Target, small ribosomal subunit protein eS6 from Thermoplasma volcanium: MANSLAIIADPKTGKTYKREIPSERMSSLIGRKIGEEVDGVFFDLVGYKMKITGGSSVDGFAMRPDLQTQGKKQILVKYTSGYRGKNGIRKRITARGSIIGSDITQINLKITQYGPTPIEEKKDDQQA

Starting antibody Fv, VH and VL: VH: EVQLVQSGAEVKKPGSSVKVSCKASGGTFGNFGVSWVRQAPGQGLEWMGVIITITGSANYAQKFQGRVTITADESTSTAYMELSSLRSEDTAVYYCARRNRDGLALFYWGQGTLVTVSS VL: NFMLTQPHSVSESPGKTVTISCTRSSGDIRGSLVQWYQQRPGSAPTTVIYEDDQRPSGVPDRFSGSIDSSSNSASLTISGLKTEDEADYYCQSDDSYHRTKVFGGGTKLTVL

Modelled complex:
Amino acid sequence: MANSLAIIADPKTGKTYKREIPSERMSSLIGRKIGEEVDGVFFDLVGYKMKITGGSSVDGFAMRPDLQTQGKKQILVKYTSGYRGKNGIRKRITARGSIIGSDITQINLKITQYGPTPIEEKKDDQQA
Amino acid sequence: EVQLVQSGAEVKKPGSSVKVSCKASGGTFGNFGVSWVRQAPGQGLEWMGVIITITGSANYAQKFQGRVTITADESTSTAYMELSSLRSEDTAVYYCARRNRDGLALFYWGQGTLVTVSS
Amino acid sequence: NFMLTQPHSVSESPGKTVTISCTRSSGDIRGSLVQWYQQRPGSAPTTVIYEDDQRPSGVPDRFSGSIDSSSNSASLTISGLKTEDEADYYCQSDDSYHRTKVFGGGTKLTVL
């Protein structure tokens, strides 16, 4: 399993911080879900707490907070915008659930509690 | 409708590298990603890797790890696959492909790029 | 890593029904969704079944997909076989742990 990426939003400053999640730490996040609060120690941010707000799979599927599953699942939706269905016609789509699994390559979080040390911003989160 | 247009056929010597381009028109790659799949003459499909173009996040099949680099330019809706240290067994048609919005399957395929590796 | 094993070739007469199998070597076939691609000579693949049993728009309803947990396999079934169905067929499934896509070896369908 390759490393994953954390995108940490600071709602007070509007800044975001990119941090790589090593595969060994990723195993501790598997099973956690959107809306769950995690300790900032996962990101060397002692004293911070942050909430999982979303994420993306390796296939680019955004995690859906309303689907309580660890993987991809077919769901039936009533597709009204741009869809030429008849009354009562539903469409099966693939959706990614809210529970973190091995397939999640990006995890989005927001800070909910601040620690004693300010976060040092790295402007160059993408390596050249 | 999305169309994927690839660069033209190439003839390469062993030990060299090749870089194939894949441009989306009528749509974008966005968070759908771009997969690269190759097919040697008379052989099956072989998945090489994927990139999510808006983040630059790439994942490779283990067989190609260390030899393949998949990159993208979001501003031009173009993805690239570079394969280094070419051998004769790398002779194949190389496809780019993208999933559709609603599913996992690779629905949009480029026309393929023949790469021939010969001395 | 797992493999998807398909028969090398199958053949059948027009109007008949053919079934192409896709057997997963390790782990449960239900652990990920299965896709089926058709490839005619000289052409890129096209999707005929996605996510076990779904047909894309434009694919005839004589194409169907199924899963058999007891044999740890997926199947593509083509009824009312037509000469234009002569092609190579590939199954494909995802390996979520390795973050990869896995293709079966492919099956050449001949329509006599």
């Amino acid at each position: 399993m390759a490393n994953s990426l954390a995108i940490i939003a600071d709602p007070k400053t509007g800044k975001t911080y990119k941090r790589e999640i090593p595969s060994e730490r990723m195993s501790s996040l598997i099973g956690r879900k959107i809306g769950e609060e995690v300790d900032g120690v996962f990101f060397d941010l002692v004293g911070y707490k942050m909430k999982i707000t979303g994420g993306s799979s390796v296939d680019g599927f955004a995690m859906r907070p309303d689907l309580q599953t660890q993987g991809k699942k077919q769901i039936l939706v009533k597709y009204t915008s741009g869809y030429r269905g008849k009354n009562g016609i539903r469409k099966r789509i693939t959706a990614r659930g809210s529970i973190i699994g091995s397939d999640i390559t990006q995890i989005n979080l927001k800070i909910t509690q601040y620690g004693p040390t300010p976060i040092e911003e790295k402007k160059d989160d993408q390596q050249a | 409708e999305v169309q994927l247009v690839q660069s033209g056929a190439e003839v390469k010597k062993p030990g060299s590298s090749v870089k194939v381009s894949c441009k989306a028109s009528g749509g974008t790659f966005g968070n759908f990603g771009v997969s690269w799949v190759r097919q040697a003459p008379g052989q099956g499909l072989e998945w090489m890797g994927v990139i999510i173009t808006i983040t630059g996040s790439a994942n490779y099949a283990q067989k190609f790890q260390g030899r393949v680099t998949i990159t993208a330019d979001e501003s031009t809706s173009t993805a690239y696959m570079e394969l280094s240290s070419l051998r004769s067994e790398d002779t194949a048609v190389y496809y780019c492909a993208r999933r559709n919005r609603d599913g996992l399957a690779l629905f949009y395929w480029g026309q393929g790029t023949l790469v021939t590796v010969s001395s | 890593n797992f493999m998807l094993t398909q028969p090398h070739s199958v053949s059948e007469s027009p109007g008949k029904t053919v079934t192409i199998s896709c057997t997963r070597s390790s782990g449960d076939i239900r652990g990920s969704l299965v896709q089926w691609y058709q490839q005619r000579p000289g052409s890129a693949p096209t999707t005929v079944i996605y996510e076990d049993d779904q047909r894309p728009s434009g694919v005839p309803d004589r194409f169907s997909g199924s899963i058999d947990s007891s044999s740890n396999s997926a199947s593509l079934t083509i009824s009312g076989l037509k000469t234009e169905d002569e092609a190579d067929y590939y199954c494909q499934s995802d390996d979520s742990y390795h973050r990869t896509k896995v293709f079966g070896g492919g099956t050449k369908l001949t329509v006599l």

Numbering is sequential along each chain. Antibody residues are prefixed VH or VL, and unprefixed residues belong to the target. The site includes the V58–F61 loop, the N-terminus, the S102–Q106 segment, and strands and a loop carrying K72, Q74, G82–R84 and K91–T94. All structures and outcomes here are computed predictions, untested by experiment. The starting Fv, which the model cannot place reliably on the target, is the first running best.

## Variant 1: VH T55Y/F107D

With VH T55Y/F107D, predicted binding is greatly improved. The Fv now takes a defined position, with VH Y55 in CDR-H2 lying against I7 and Q106, where an aromatic ring can cover more surface than threonine. VH D107 in CDR-H3 has no consistent partner. The contacts point to the tyrosine, but this variant does not separate the edits. Both are carried forward in the new running best.

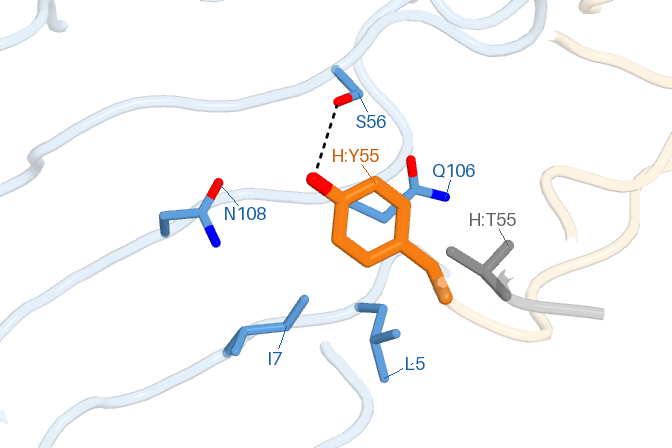
VH T55Y near I7 and Q106, with the old side chain gray, the new one orange and target residues blue. The close-ups each come from a single predicted structure, whose polar contacts are dashed; the text goes by what most predictions agree on, which may be fewer bonds.

## Variant 2: VH Y55L/R101G

VH Y55L/R101G is far less likely to bind, by the model. It removes the ring that meets I7 and Q106, along with a CDR-H3 arginine that only grazes F61, and the Fv no longer docks reliably. The tyrosine's fuller contact makes it the likelier cause, though glycine could also loosen the loop.

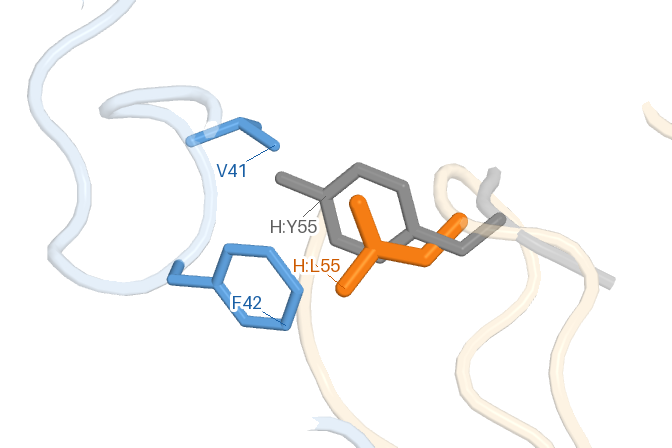
VH Y55L near V41 and F42, with the previous binder overlaid on the new pose.

## Variant 3: VH L104G

VH L104G leaves predicted binding essentially unchanged. The CDR-H3 leucine rests against F61 and K72, whereas glycine only brushes F61. Elsewhere, VH R101 gains a hydrogen bond to S81 and VL E51 loses its bond to Q74. The leucine appears dispensable, but the edit is not kept.

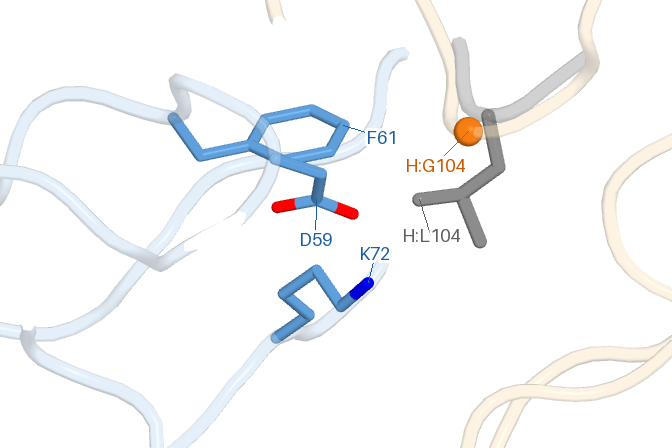
VH L104G beside D59, F61 and K72.

## Variant 4: VH I52N/VL R99N

Predicted affinity is far lower for VH I52N/VL R99N. In the running best, VH I52 in CDR-H2 covers V58 and G60. VL R99 in CDR-L3 hydrogen-bonds to S4 and to the backbone of A2, N3, S102 and I104, while lying along V58 and T105. Asparagine is more polar than isoleucine and much shorter than arginine, so either edit could explain why no dependable complex emerges.

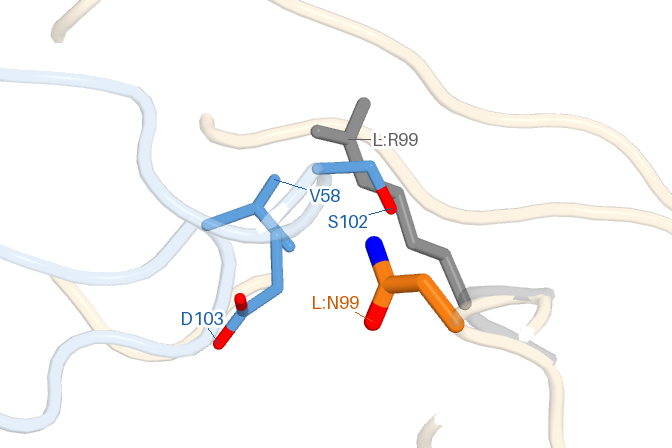
VL R99N near V58, S102 and D103, with the previous binder overlaid on the new pose.

## Variant 5: VL R99K

VL R99K sharply reduces predicted binding. Although the positive charge remains, the placement of the Fv becomes uncertain. Arginine's flat guanidinium group donates hydrogen bonds in several directions, and lysine's amine probably cannot bridge the target's N-terminus and the S102–I104 loop in the same way.

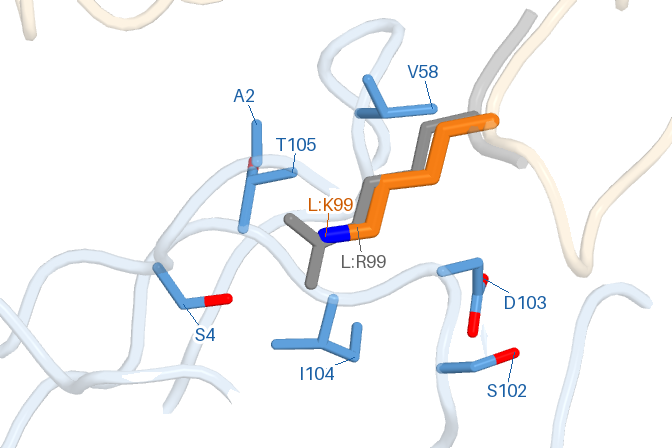
VL R99K among A2, S4, S102 and I104.

## Variant 6: VH R99Y/G103N

By the model, VH R99Y/G103N is much less likely to bind. Both positions are in CDR-H3, where VH R99 hydrogen-bonds to the backbone of D59 and G60 and leans against D59 and F61, and VH G103 skims F61 and T94. The variant has no settled binding mode. Lost arginine bonds or crowding at the former glycine could be responsible.

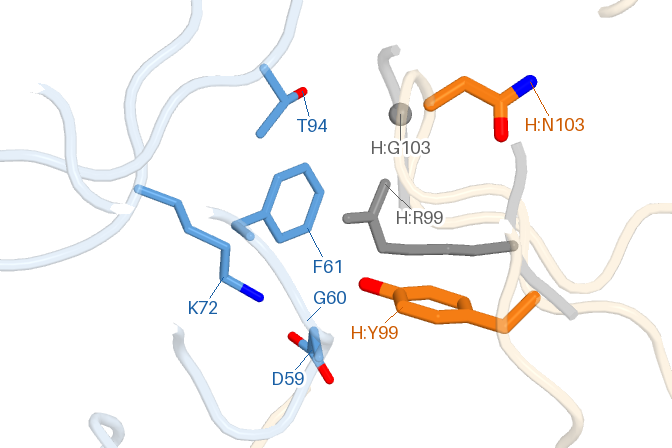
VH R99Y/G103N with D59, G60, F61 and T94.

## Variant 7: VH S57T

Predicted affinity is about the same with VH S57T. The CDR-H2 serine hydrogen-bonds to Q106, and threonine keeps that bond while adding close contact with L5 and Q106. The shared hydroxyl likely explains the tolerance. The extra methyl brings no clear benefit, and the running best keeps serine.

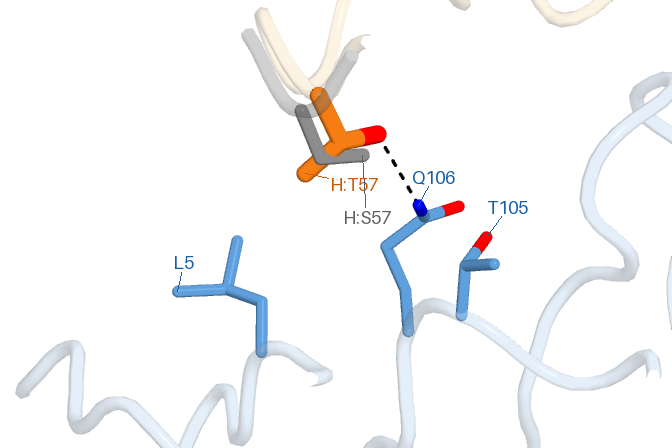
VH S57T beside L5, T105 and Q106.

## Variant 8: VH L104S

VH L104S makes no appreciable difference to predicted binding and is not retained. Serine preserves the leucine's contact with F61 but gives up K72, while VH D102 picks up a hydrogen bond to Y79. As with glycine, the result suggests that this position does not need a large hydrophobic group.

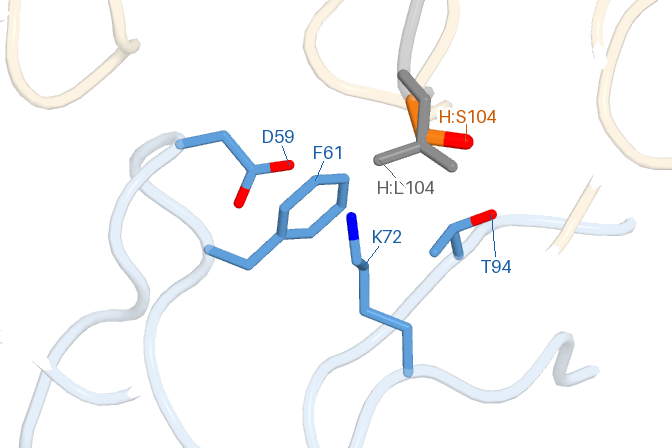
VH L104S near F61, K72 and T94.

## Variant 9: VH R101Q

VH R101Q is about as likely to bind as the running best, by the model. The arginine's glancing contact with F61 disappears, and glutamine finds no lasting partner. Positive charge seems unnecessary at this peripheral position. The edit is not carried forward.

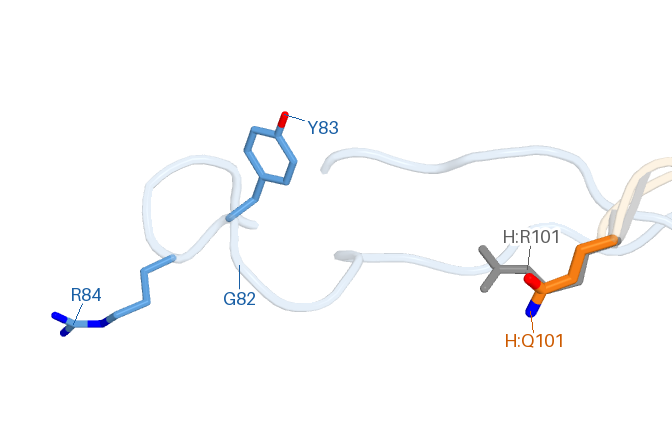
VH R101Q with G82, Y83 and R84.

## Variant 10: VH I54N/R101L

VH I54N/R101L lowers predicted affinity. Neither residue at VH 54 in CDR-H2 engages the target steadily, and VH L101 grazes F61 as arginine does. Nearby contacts shift, however: VH G33 in CDR-H1 loses its backbone hydrogen bond with D59, VH Y55 leaves I7, and VH N31 bonds to the G60 backbone. The cost may therefore be indirect, and cannot be assigned to either edit.

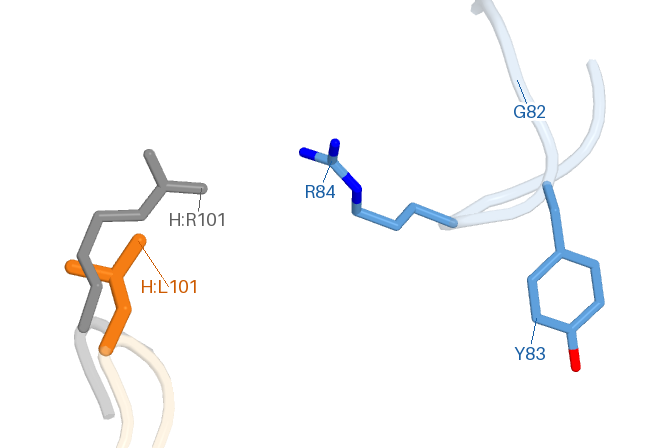
VH R101L near G82, Y83 and R84.

## Variant 11: VH Y55L

With VH Y55L alone, predicted binding is greatly reduced. Without the tyrosine against I7 and Q106, the model finds no convincing placement, so this edit would suffice to account for variant 2. Hydrophobicity is apparently not enough here, and the ring's reach and flat face probably matter.

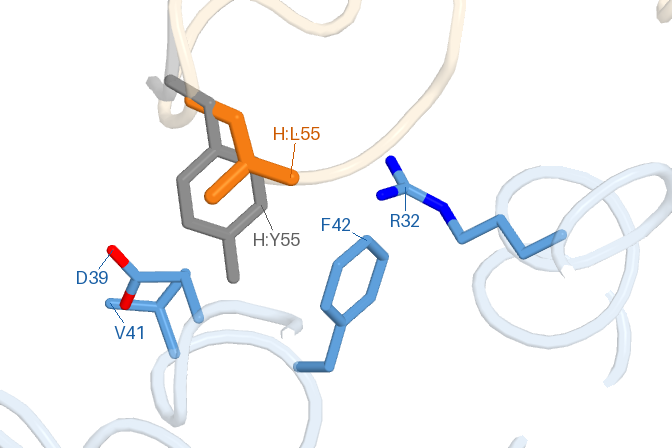
VH Y55L near R32, D39, V41 and F42, with the previous binder superposed on the new pose.

## Variant 12: VL E51N

Predicted affinity is lower with VL E51N. The CDR-L2 glutamate hydrogen-bonds to Q74 and T94, whereas the variant docks differently, with asparagine against V41, outside the site. A shorter, neutral amide likely cannot link the two target strands as the carboxylate does.

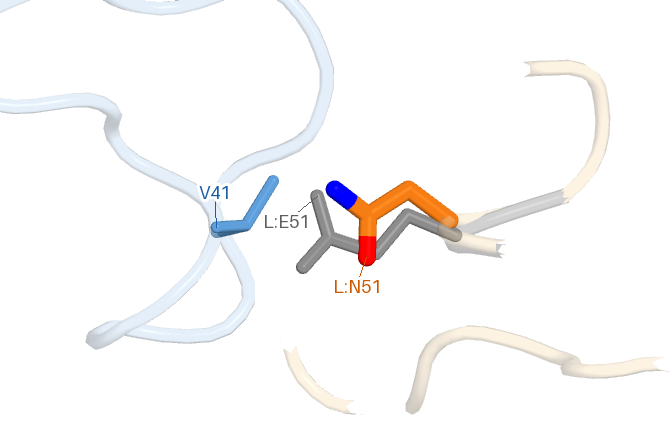
VL E51N beside V41, with the previous binder superposed on the new pose.

## Variant 13: VH V50W

VH V50W makes the Fv far less likely to bind, by the model. The CDR-H2 valine just reaches V58, while tryptophan presses against V58 and D59. Some neighboring contacts are added, but the VH G33 backbone bond to D59 is lost, as are the contacts of VH I52 with G60 and VH Y55 with I7. The bulky indole seems to push the target loop out of its seat.

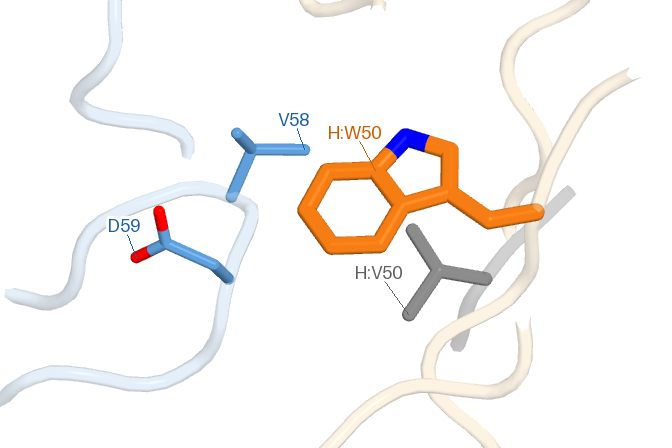
VH V50W beside V58 and D59.

## Variant 14: VH R101E

Predicted binding is reduced by VH R101E. Glutamate lacks the arginine's light contact with F61 and forms no stable replacement. Elsewhere, VL L33 parts from Q74 and VL Y97 gains contact with M1. Since glutamine is tolerated, the negative charge may be the cause, but the contacts do not show why.

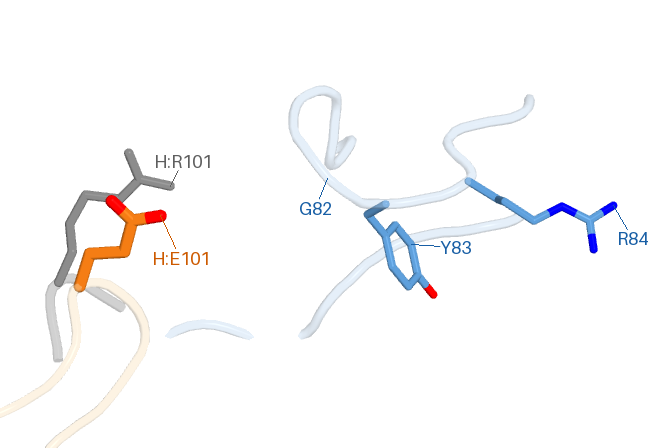
VH R101E alongside G82, Y83 and R84.

## Variant 15: VH N100S/VL L33F

For VH N100S/VL L33F, predicted binding is effectively unchanged. VH 100 in CDR-H3 has no steady partner in either form. In CDR-L1, phenylalanine extends the leucine's contact with Q74 to K72 and K73, while VH Y55 loses I7. Gains and losses may cancel, and neither edit is kept.

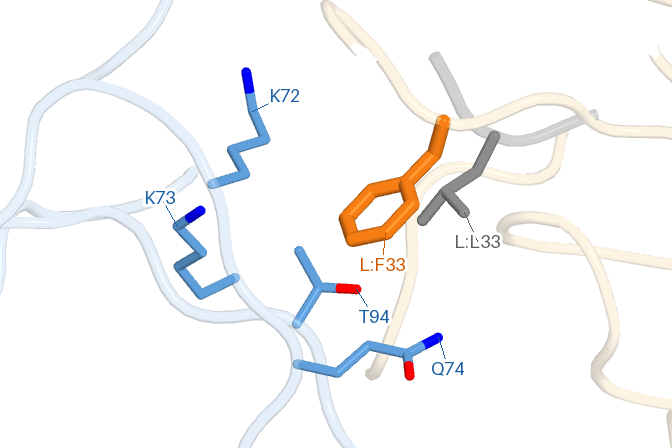
VL L33F with K72, K73 and Q74.

## Variant 16: VH R99I

VH R99I gives much lower predicted affinity. Isoleucine's side chain cannot supply the arginine's hydrogen bonds to the D59 and G60 backbone, and the docking becomes unreliable. This single edit shows that the model depends on the arginine, probably because nonpolar contact alone does not hold the loop.

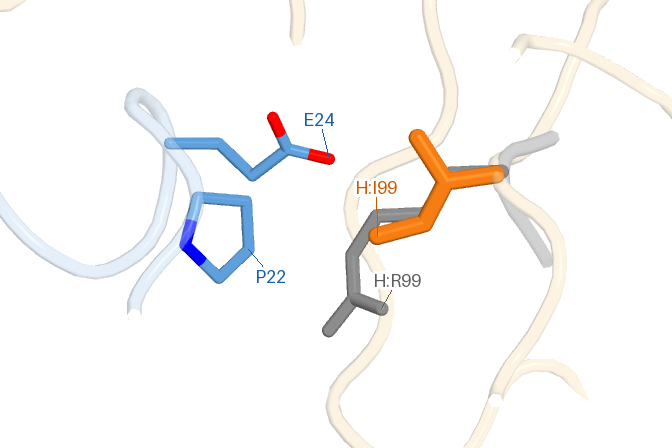
VH R99I near P22 and E24, with the previous binder overlaid on the new pose.

## Variant 17: VL S96D

Predicted affinity is higher with VL S96D. The CDR-L3 serine only skirts S102 and D103, whereas aspartate forms a salt bridge with K72. VL D94 now pairs with that lysine too, and VH L104 gains contact with T94. Attraction to K72 apparently outweighs the repulsion from sitting against the acidic D103. This variant becomes the running best.

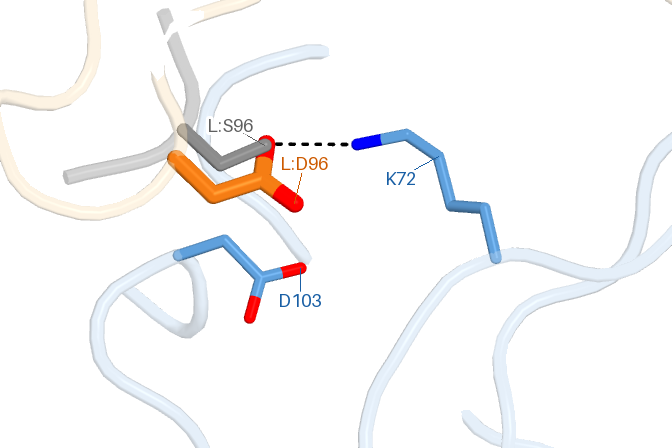
VL S96D with K72 and D103.

## Variant 18: VH R99N

By the model, VH R99N is far less likely to bind than the new running best. The arginine's hold on D59, G60 and F61 gives way to an ill-defined complex. Asparagine can donate hydrogen bonds, but like tyrosine and isoleucine it lacks the long, charged side chain that this loop seems to require.

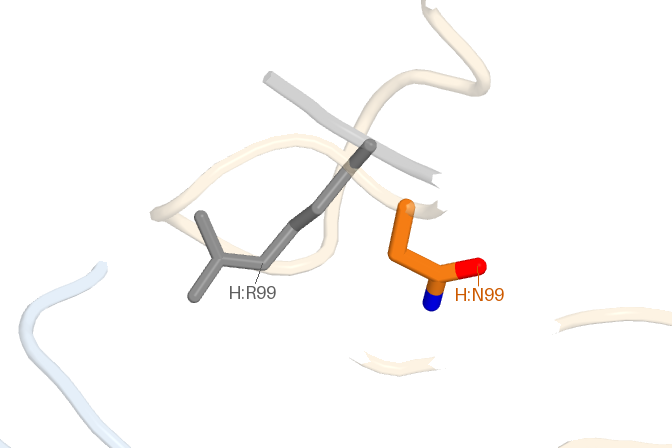
VH R99N, with the previous binder overlaid on the new pose and no target residue close enough to draw.

## Variant 19: VH L104G

VH L104G, now made alongside VL D96, improves predicted binding and is carried forward. Leucine lies against F61, K72 and T94, while glycine only brushes D59 and F61. The same edit is neutral in variant 3, so its benefit appears to depend on VL S96D. Removing bulk may let K72 settle between VL D94 and VL D96, though the contacts do not establish this.

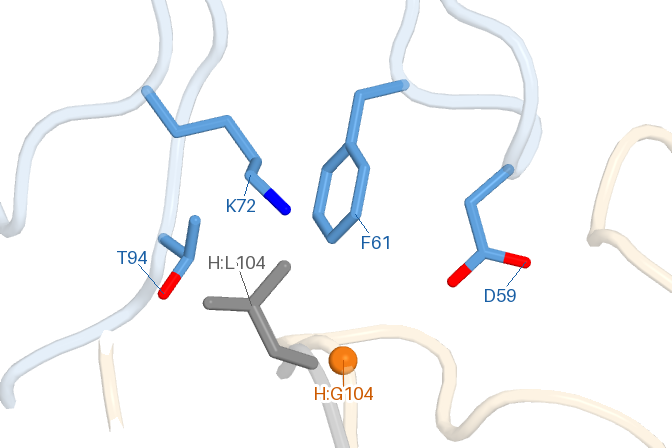
VH L104G among D59, F61, K72 and T94.

## The overall best and what the site favors

The overall best is variant 19, carrying VH T55Y/L104G/F107D and VL S96D: VH: EVQLVQSGAEVKKPGSSVKVSCKASGGTFGNFGVSWVRQAPGQGLEWMGVIITIYGSANYAQKFQGRVTITADESTSTAYMELSSLRSEDTAVYYCARRNRDGGALDYWGQGTLVTVSS VL: NFMLTQPHSVSESPGKTVTISCTRSSGDIRGSLVQWYQQRPGSAPTTVIYEDDQRPSGVPDRFSGSIDSSSNSASLTISGLKTEDEADYYCQSDDDYHRTKVFGGGTKLTVL

Its interface is modelled with confidence, and its predicted affinity is far higher than that of the starting Fv.

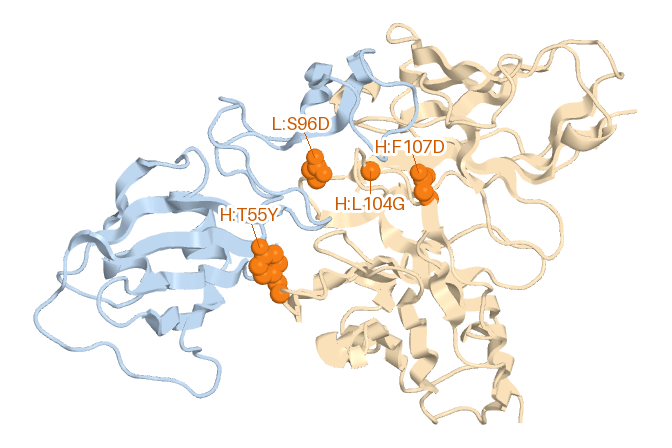
The whole final complex, with the target pale blue, the binder pale orange and side chains that differ from the start as orange spheres.

The predictions favor arginine at both VH 99 and VL 99, each bonding to target backbone, and tyrosine at VH 55 against I7 and Q106. They also favor a close fit around the V58–F61 loop, where VH I52 supplies nonpolar contact and the VH G33 backbone bonds to D59.

Acidic side chains suit the target's basic and polar patch, with VL D94 and VL D96 at K72 and VL E51 at Q74 and T94. The final model also pairs VH D102 with K91, VH D107 with R84 and VL D53 with R92, although no variant isolates these bridges. Glycine is preferred to leucine at VH 104 once VL D96 is present, and there is room for threonine at VH 57 or glutamine at VH 101.

The predictions disfavor replacing either anchoring arginine, even with lysine at VL 99. They also weigh against leucine at VH 55, asparagine at VL 51, glutamate at VH 101 and a side chain as bulky as tryptophan at VH 50.